# Fitting a nanobody to an Alcaligenaceae virulence factor domain

How does a binder cover a surface where aromatic rings lie beside charged side chains? The rings favor burial, while glutamate, lysine and arginine need polar partners to replace any water they lose. This is the problem posed by a mostly helical site on our target, a virulence factor domain-containing protein from Alcaligenaceae.

Target sequence: MMYTITLQDPPSDTPERARSDAEHRFQRTLERALGGPENVIAAYRAWQTAEETSEAEMSDEDMAMAKKWFAAASRARNDGLRDLGETEAWFEVRLAK

Starting nanobody: EVQLVESGGGLVQPGGSLRLSCAASRFFVAYVRLYWVRQAPGKGLEWVSEISASNNSTKYPDSVKGRFTISRDNAKNTLYLQMNSLRPEDTAVYYCAARAWDIESDSDSPTLYRGQGTLVTVSS

In silico complex, binder last:
């Protein structure tokens, strides 16, 4: 919707259908964990701020949201990759403009 | 358990180069802020570089800027430090570190995890 999910560095023989299925599983699990796509975007932005801030303070509320994204993304990665075996693949989240 | 294991340290002459590696296990480097810090003999910890997860933004103190380069390879779950134009004052144990949340903790603040270090000696 307002963001895209891209599976990066899958095993070299991964079929396109398997890549697409993994991306959909990641997205669905992420959205269920965070309460829909608008909440995913909000949590991602808080996490992004936490990762980009070198000296700025974050509110307690924003830091809690950043943690929620981190936890949800970690679980969603496990769900997305469940049919791909052992891999160092990862999901890139990119916000649309 | 989270593990960070550094390698690539050794003895090198002044003006030389080394590349340090930090292999991560039980978490993915793609989602965390990563650091290199060092401790020279008899001194405290000194921050050396950092790289953000979101946009790969990097930062360095003036003491190493232009000589050291931090990078990550998400496919190998590994962090690197390229050190060029090495000086005797760069002699230290180098540690990689990761800022990650402990998901099972009540704290919303991230925790800093650190490896056991690799020794770099710069001497004639």
């Amino acid at each position: 919707m307002m963001y895209t999910i891209t599976l990066q560095d899958p095993p070299s023989d991964t079929p396109e259908r398997a890549r697409s299925d993994a991306e959909h599983r990641f997205q669905r699990t992420l959205e269920r964990a965070l309460g829909g796509p608008e909440n995913v975007i909000a949590a991602y932005r808080a996490w992004q701020t936490a990762e980009e801030t070198s000296e700025a303070e974050m509110s307690d509320e924003d830091m809690a949201m950043a943690k929620k994204w981190f936890a949800a993304a970690s679980r969603a990665r496990n769900d997305g990759l469940r049919d791909l075996g052992e891999t160092e693949a990862w999901f890139e989240v990119r916000l649309a403009k | 358990e989270v593990q960070l294991v550094e390698s690539g340290g050794g003895l090198v002459q002044p003006g030389g180069s080394l590349r340090l590696s930090c292999a991560a296990s039980r978490f993915f480097v793609a989602y965390v802020r990563l650091y290199w810090v060092r401790q020279a003999p008899g001194k405290g910890l000194e921050w050396v570089s950092e790289i953000s997860a979101s946009n790969n933004s990097t930062k360095y103190p003036d003491s190493v800027k232009g000589r050291f380069t931090i990078s990550r390879d998400n496919a190998k779950n590994t962090l690197y430090l390229q050190m060029n134009s090495l000086r005797p004052e760069d002699t230290a144990v180098y540690y990689c570190a990761a800022r990650a949340w402990d998901i099972e903790s009540d704290s919303d603040s991230p925790t800093l995890y650190r490896g056991q270090g690799t020794l770099v000696t710069v001497s004639s």

All structures and outcomes here are computed predictions, not measurements, and real binding may differ. Residues are numbered sequentially along each chain, without an antibody numbering scheme, and belong to the binder unless marked as the target's. CDR1, CDR2 and CDR3 are the binding loops. Each round is compared with the parent, the best design so far.

## Round 1: A30G/Y31L/N55Y

Q: What happens when CDR1 and CDR2 change together?

A: A30G/Y31L/N55Y ranks higher and becomes the parent. Position 30 leaves target W90. Y31 lies against target W69 and F70 and hydrogen-bonds to the backbone of target F91, whereas L31 meets target F70, A73 and S74 and bonds through its backbone to target W47. Y55 stays on target E52. Elsewhere, F28 gains target W90, S52 bonds to target E52, and A100 reaches target F70. No single mutation can take the credit.

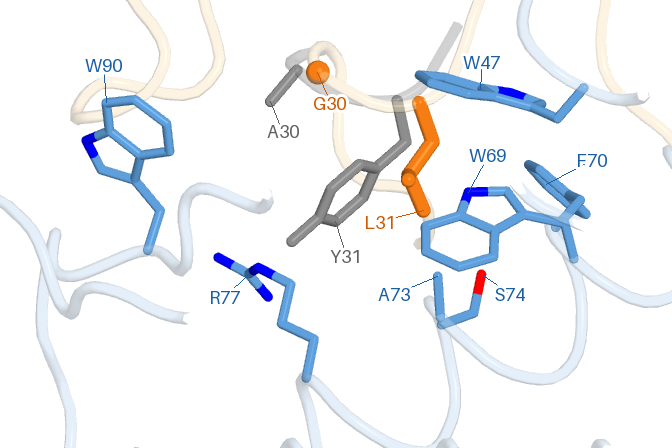
Y31L and A30G near target W47, F70 and W90, with old side chains gray, new ones orange and target residues blue. These views use one predicted model apiece and draw its polar contacts as dashes; a bond that most other predictions lack is treated as absent in the text.

## Round 2: D108N

Q: Does the negative charge at this CDR3 position matter?

A: D108N scores above the parent and is carried forward. Both side chains rest on target M63 and A64, so the contacts do not explain the gain. A neutral amide may sit more comfortably near the target's acidic D60.

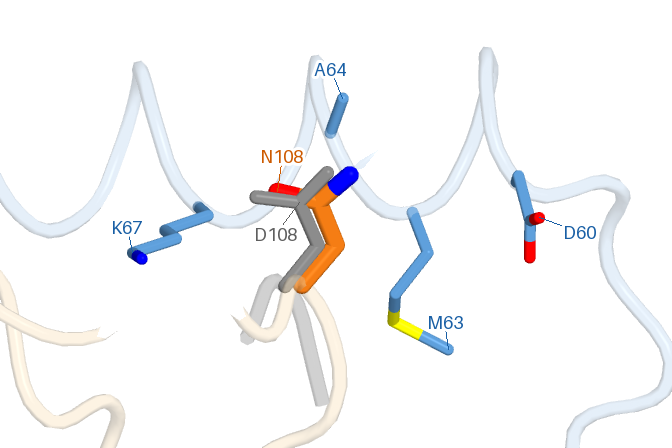
D108N beside target D60, M63, A64 and K67.

## Round 3: W101Q

Q: Can glutamine stand in for the CDR3 tryptophan?

A: W101Q ranks far lower. W101 spans target W47, A50, M63, A66, K67 and F70, and with glutamine the binder cannot be placed reliably. A smaller, polar side chain probably cannot replace the broad ring that bridges these helical residues.

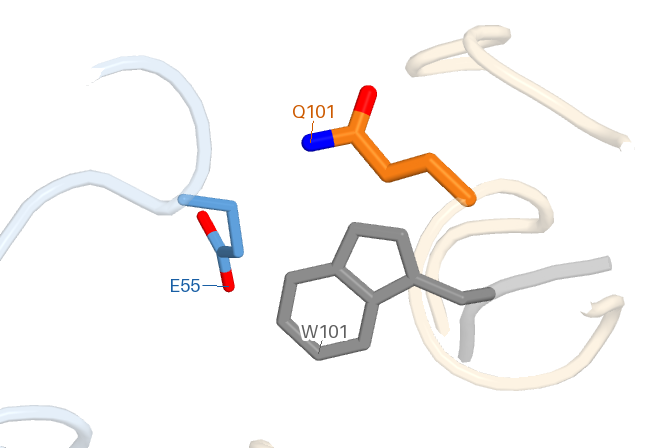
W101Q near target E55, with the old binder overlaid on the new pose.

## Round 4: A53H

Q: How does a larger side chain fare at position 53 in CDR2?

A: A53H is predicted to bind worse. Histidine keeps alanine's contacts with target W47 and E51 and adds a hydrogen bond to the latter. Although L31 and S54 also gain contacts, R33 loses a bond to target E51, S52 loses its bond to target E52, and F28 leaves target W90. The ring seems to fit only by shifting the loops.

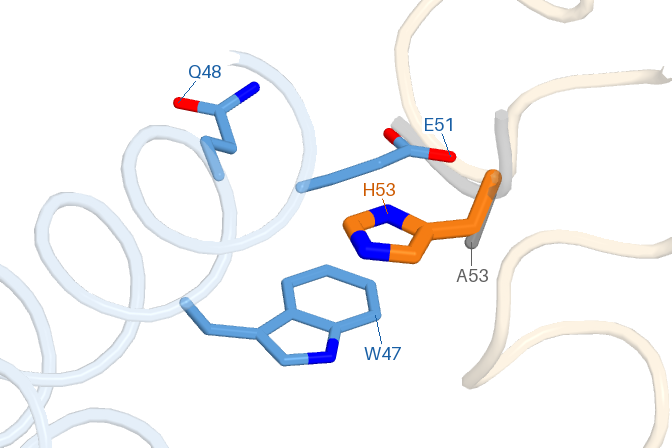
A53H with target W47, Q48 and E51.

## Round 5: A53G

Q: What about removing that side chain?

A: A53G scores below the parent. The backbone hydrogen bond to target E51 survives, but the packing against target W47 and E51 disappears. Taken with histidine, this suggests a space suited to a methyl group.

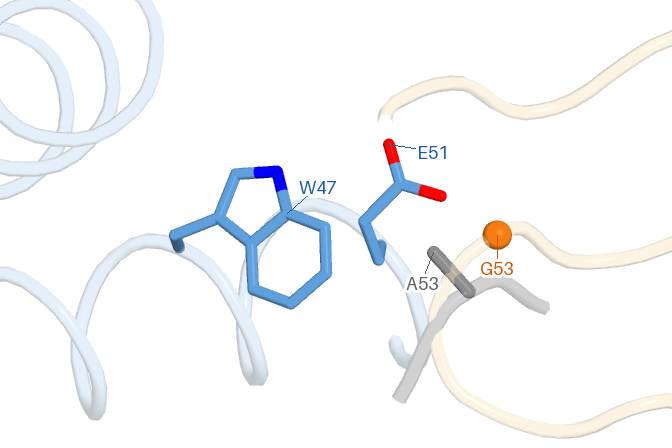
A53G with target W47 and E51.

## Round 6: S57E

Q: What does an acid do further along CDR2?

A: S57E ranks lower. Serine only grazes target E52, glutamate finds no lasting partner, and R33's backbone loses its bond to target E51. Repulsion from these target glutamates is a plausible cause.

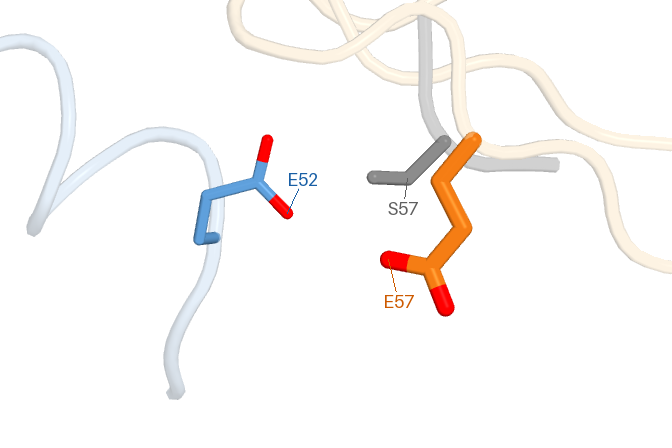
S57E near target E52.

## Round 7: S52R

Q: How does a positive charge fare opposite the target's glutamates?

A: S52R is inferior by the score. Serine hydrogen-bonds to target E52, while arginine lies against that residue and bonds to its backbone, forming no salt bridge. F28, S54 and A100 lose contact with target W90, Q48 and F70, respectively, suggesting that the added bulk unsettles the fit.

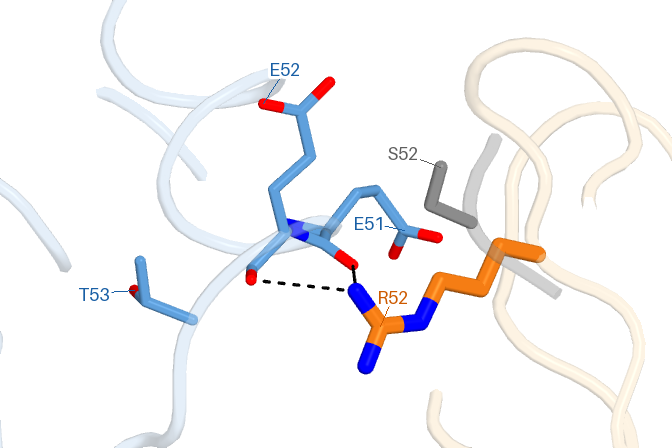
S52R beside target E51, E52 and T53.

## Round 8: L31F

Q: Leucine or phenylalanine at position 31 in CDR1?

A: L31F is predicted to bind better and becomes the parent. It keeps the backbone bond to target W47 and the packing on target F70 and A73, while trading target S74 for W69. A flat, nonpolar ring probably matches this aromatic pocket more closely than a branched chain.

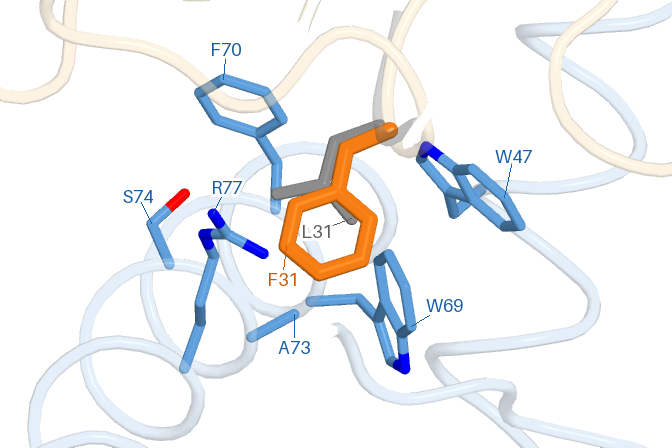
L31F among target W47, W69, F70, A73 and S74.

## Round 9: F28E/S54K/S57T

Q: What comes of adding an acid, a base and a threonine?

A: F28E/S54K/S57T scores far below the parent. E28 still touches target R77 and W90, and adds a salt bridge to the arginine. K54 exchanges serine's contacts with target W47, Q48 and E52 for a bond to target Y44, and T57 has no stable contact. S52 and Y55 also lose hydrogen bonds, so disruption of CDR2 may outweigh the new salt bridge.

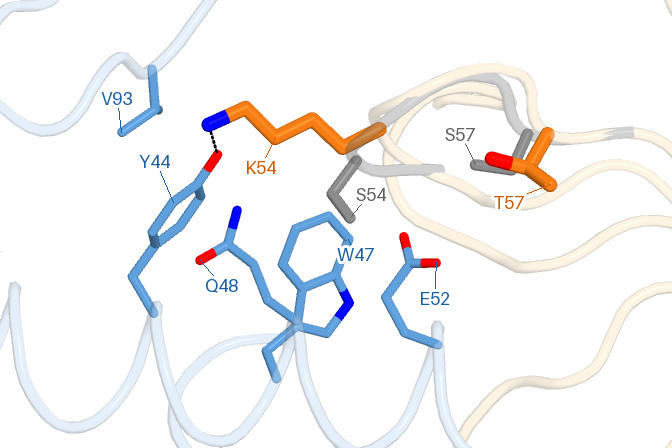
S54K and S57T near target Y44, W47, Q48 and E52.

## Round 10: F31Y/V32A/S54D

Q: What if position 31 gains a hydroxyl, 32 shrinks and 54 turns acidic?

A: F31Y/V32A/S54D ranks far lower. Y31 loses target W69 and the backbone bond to target W47, reaching target S74 and R77 instead. A32 lets go of target F70, and D54 lacks serine's bond to target E52. R33 gains a salt bridge with target E51, but framework D73 approaches the like-charged target E88. Any of the mutations could contribute.

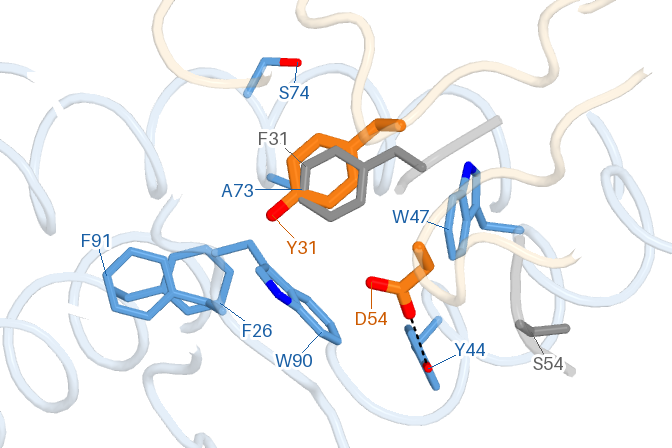
F31Y and S54D with target Y44, W47, A73, S74 and W90.

## Round 11: F31L/Y55R/S107K

Q: How does leucine at 31 combine with two new positive charges?

A: F31L/Y55R/S107K is predicted to bind worse. L31 gives up target W69, and R55 keeps target E52 but loses target Q48. K107 preserves the backbone bond to target K67, while R99 loses its bond to target A50. Reversing round 8 likely accounts for some of the drop.

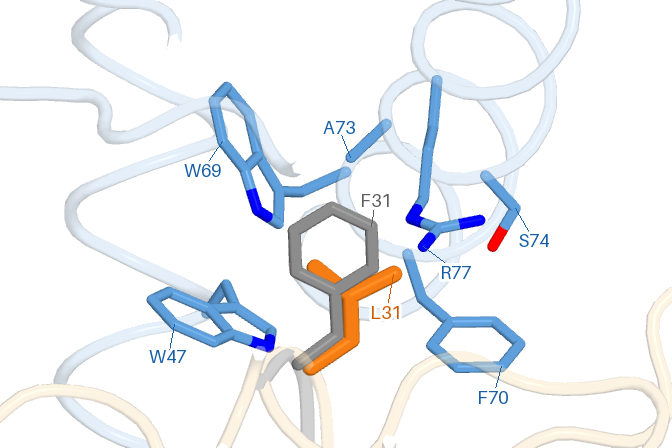
F31L among target W47, W69, F70, A73 and S74.

## Round 12: F28S/Y55S/I103V

Q: What happens when a side chain shrinks in each loop?

A: F28S/Y55S/I103V is far inferior by the score. S28 bonds to target R77 but loses target W90, and position 55 moves from target Q48 and E52 to that tryptophan. V103 retains target F70 and A71. F31 and R33 lose bonds to target W47 and E51, respectively, which suggests a broader shift in the pose.

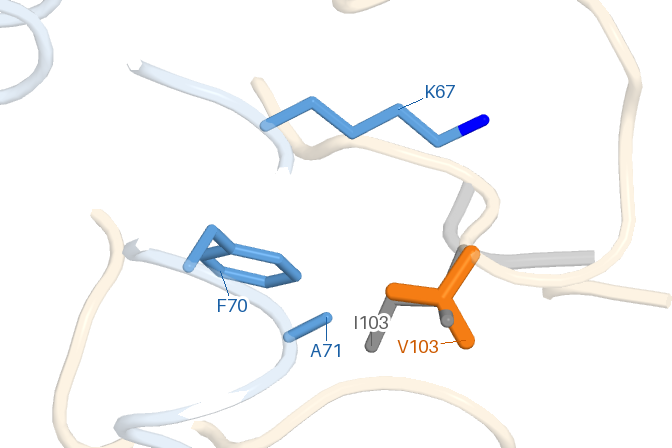
I103V with target K67, F70 and A71.

## Round 13: S54K

Q: What does lysine at 54 do alone?

A: S54K ranks lower. Lysine reaches target Y44 and still touches target Q48, but gives up target W47 and E52. S52 also loses its bond to target E52. A short hydroxyl side chain appears to suit this network, and its loss may explain part of round 9's larger drop.

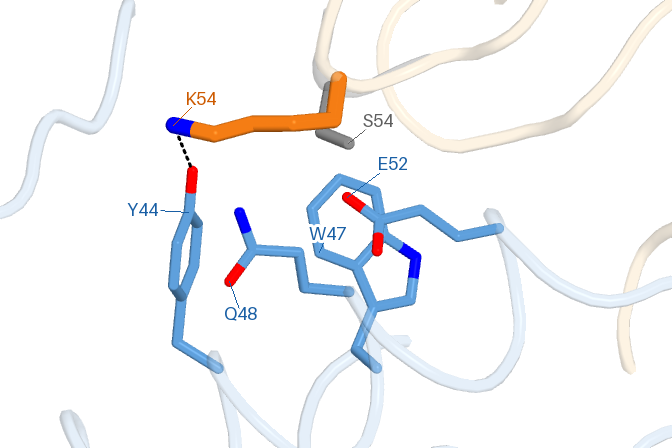
S54K near target Y44, W47, Q48 and E52.

## Round 14: I103V

Q: And valine at 103 alone?

A: I103V scores about level with the parent, which stays. Both residues cover target F70 and A71, so isoleucine's extra carbon seems dispensable. That points to F28S, Y55S or the combination as the problem in round 12.

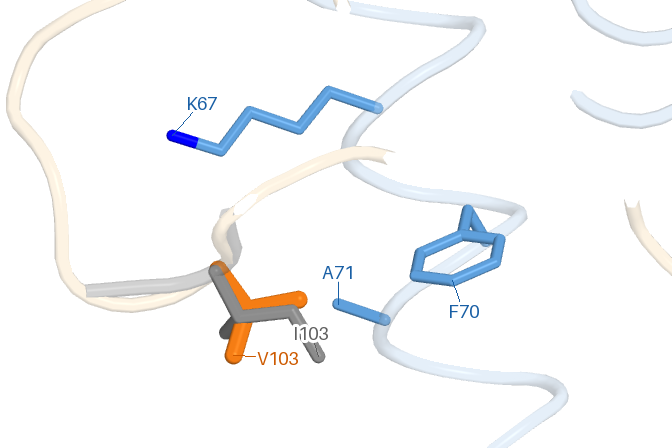
I103V beside target K67, F70 and A71.

## Round 15: F31Y

Q: How much does one hydroxyl matter at position 31?

A: F31Y is predicted to bind far worse. Tyrosine keeps the contacts with target W47, W69, F70 and A73, and the only loss is Y55's packing on target Q48, which hardly explains the drop. Burying a hydroxyl without a partner may be costly, a penalty that leucine and phenylalanine both avoid.

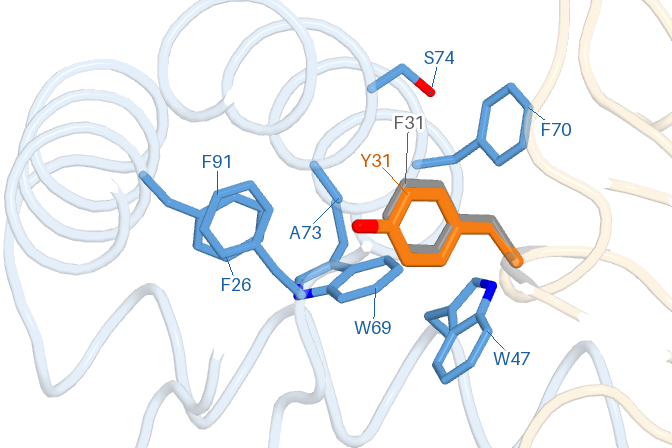
F31Y among target F26, W47, W69, F70, A73 and F91.

## Round 16: Y55N

Q: What if position 55 returns to its starting asparagine?

A: Y55N ranks about the same, and the parent is kept. Tyrosine's contacts with target Q48 and E52 dwindle to a light touch on the glutamate, and S52 loses its bond there. These contacts appear expendable here, hinting that round 1 owes more to its CDR1 mutations.

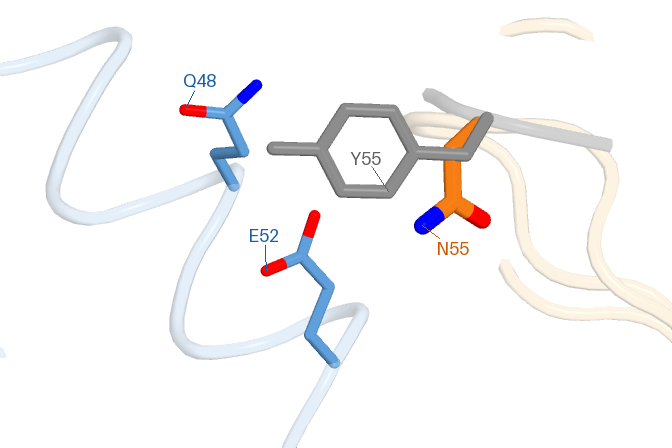
Y55N with target Q48 and E52.

## Round 17: V32K

Q: Can lysine take the place of valine in CDR1?

A: V32K scores far below the parent. Valine sits against target F70, whereas the lysine variant has no dependable bound arrangement. A long, charged chain is probably hard to accommodate against that ring, even with target E51 nearby.

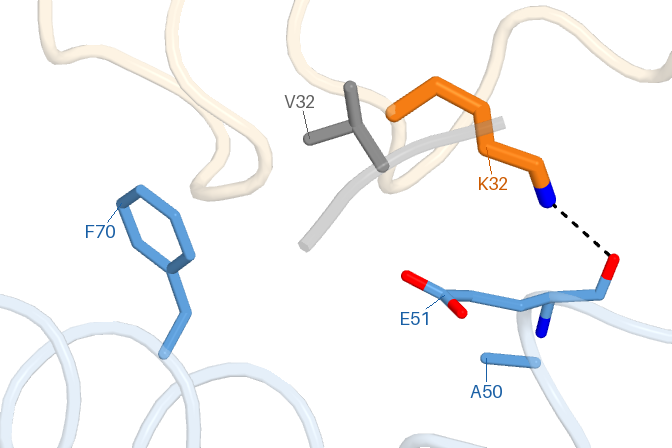
V32K near target A50, E51 and F70.

## Round 18: I103T

Q: How does a polar side chain fare at position 103?

A: I103T leaves predicted binding about unchanged, so the parent stands. Threonine contacts target F70 and A71, as isoleucine and valine do. All three branch at the beta carbon, and that shared shape may be enough.

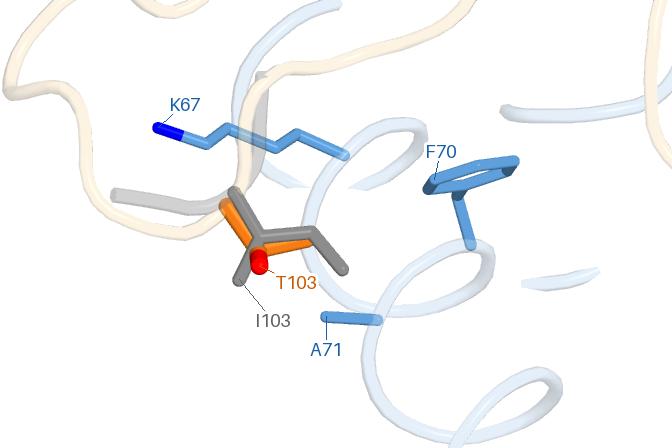
I103T with target K67, F70 and A71.

## The resulting design

The best design is that of round 8, carrying A30G/Y31F/N55Y/D108N relative to the start. It ranks far higher than the starting nanobody, and its interface is predicted with confidence.

Final sequence: EVQLVESGGGLVQPGGSLRLSCAASRFFVGFVRLYWVRQAPGKGLEWVSEISASYNSTKYPDSVKGRFTISRDNAKNTLYLQMNSLRPEDTAVYYCAARAWDIESDSNSPTLYRGQGTLVTVSS

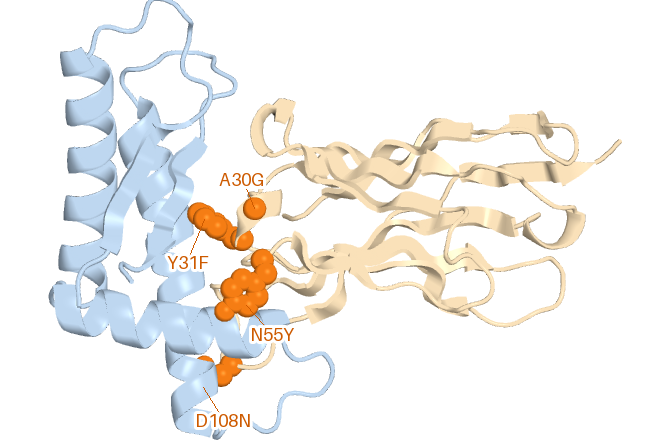
The final complex, with the target pale blue, the binder pale orange and side chains that differ from the start as orange spheres.

## What this target wants from a binder

The predictions favor a nonpolar core around target W47, W69 and F70, built from tryptophan at binder position 101, phenylalanine at 31 and valine at 32. Beside it, they favor small CDR2 residues: alanine at 53 for close packing, and serines at 52 and 54 that hydrogen-bond to target E52. Neutral asparagine is preferred to aspartate at 108. There is more freedom at 55, which takes tyrosine or asparagine, and at 103, which takes isoleucine, valine or threonine. F28 may be worth keeping against target R77 and W90, though it is never changed alone.

Above all, the predictions argue against adding polarity to the core, even a single hydroxyl at 31. They also disfavor bulky residues at 52 through 54, glycine at 53 and glutamate at 57. Near this target's acidic patch, a close fit appears to count for more than an added positive charge.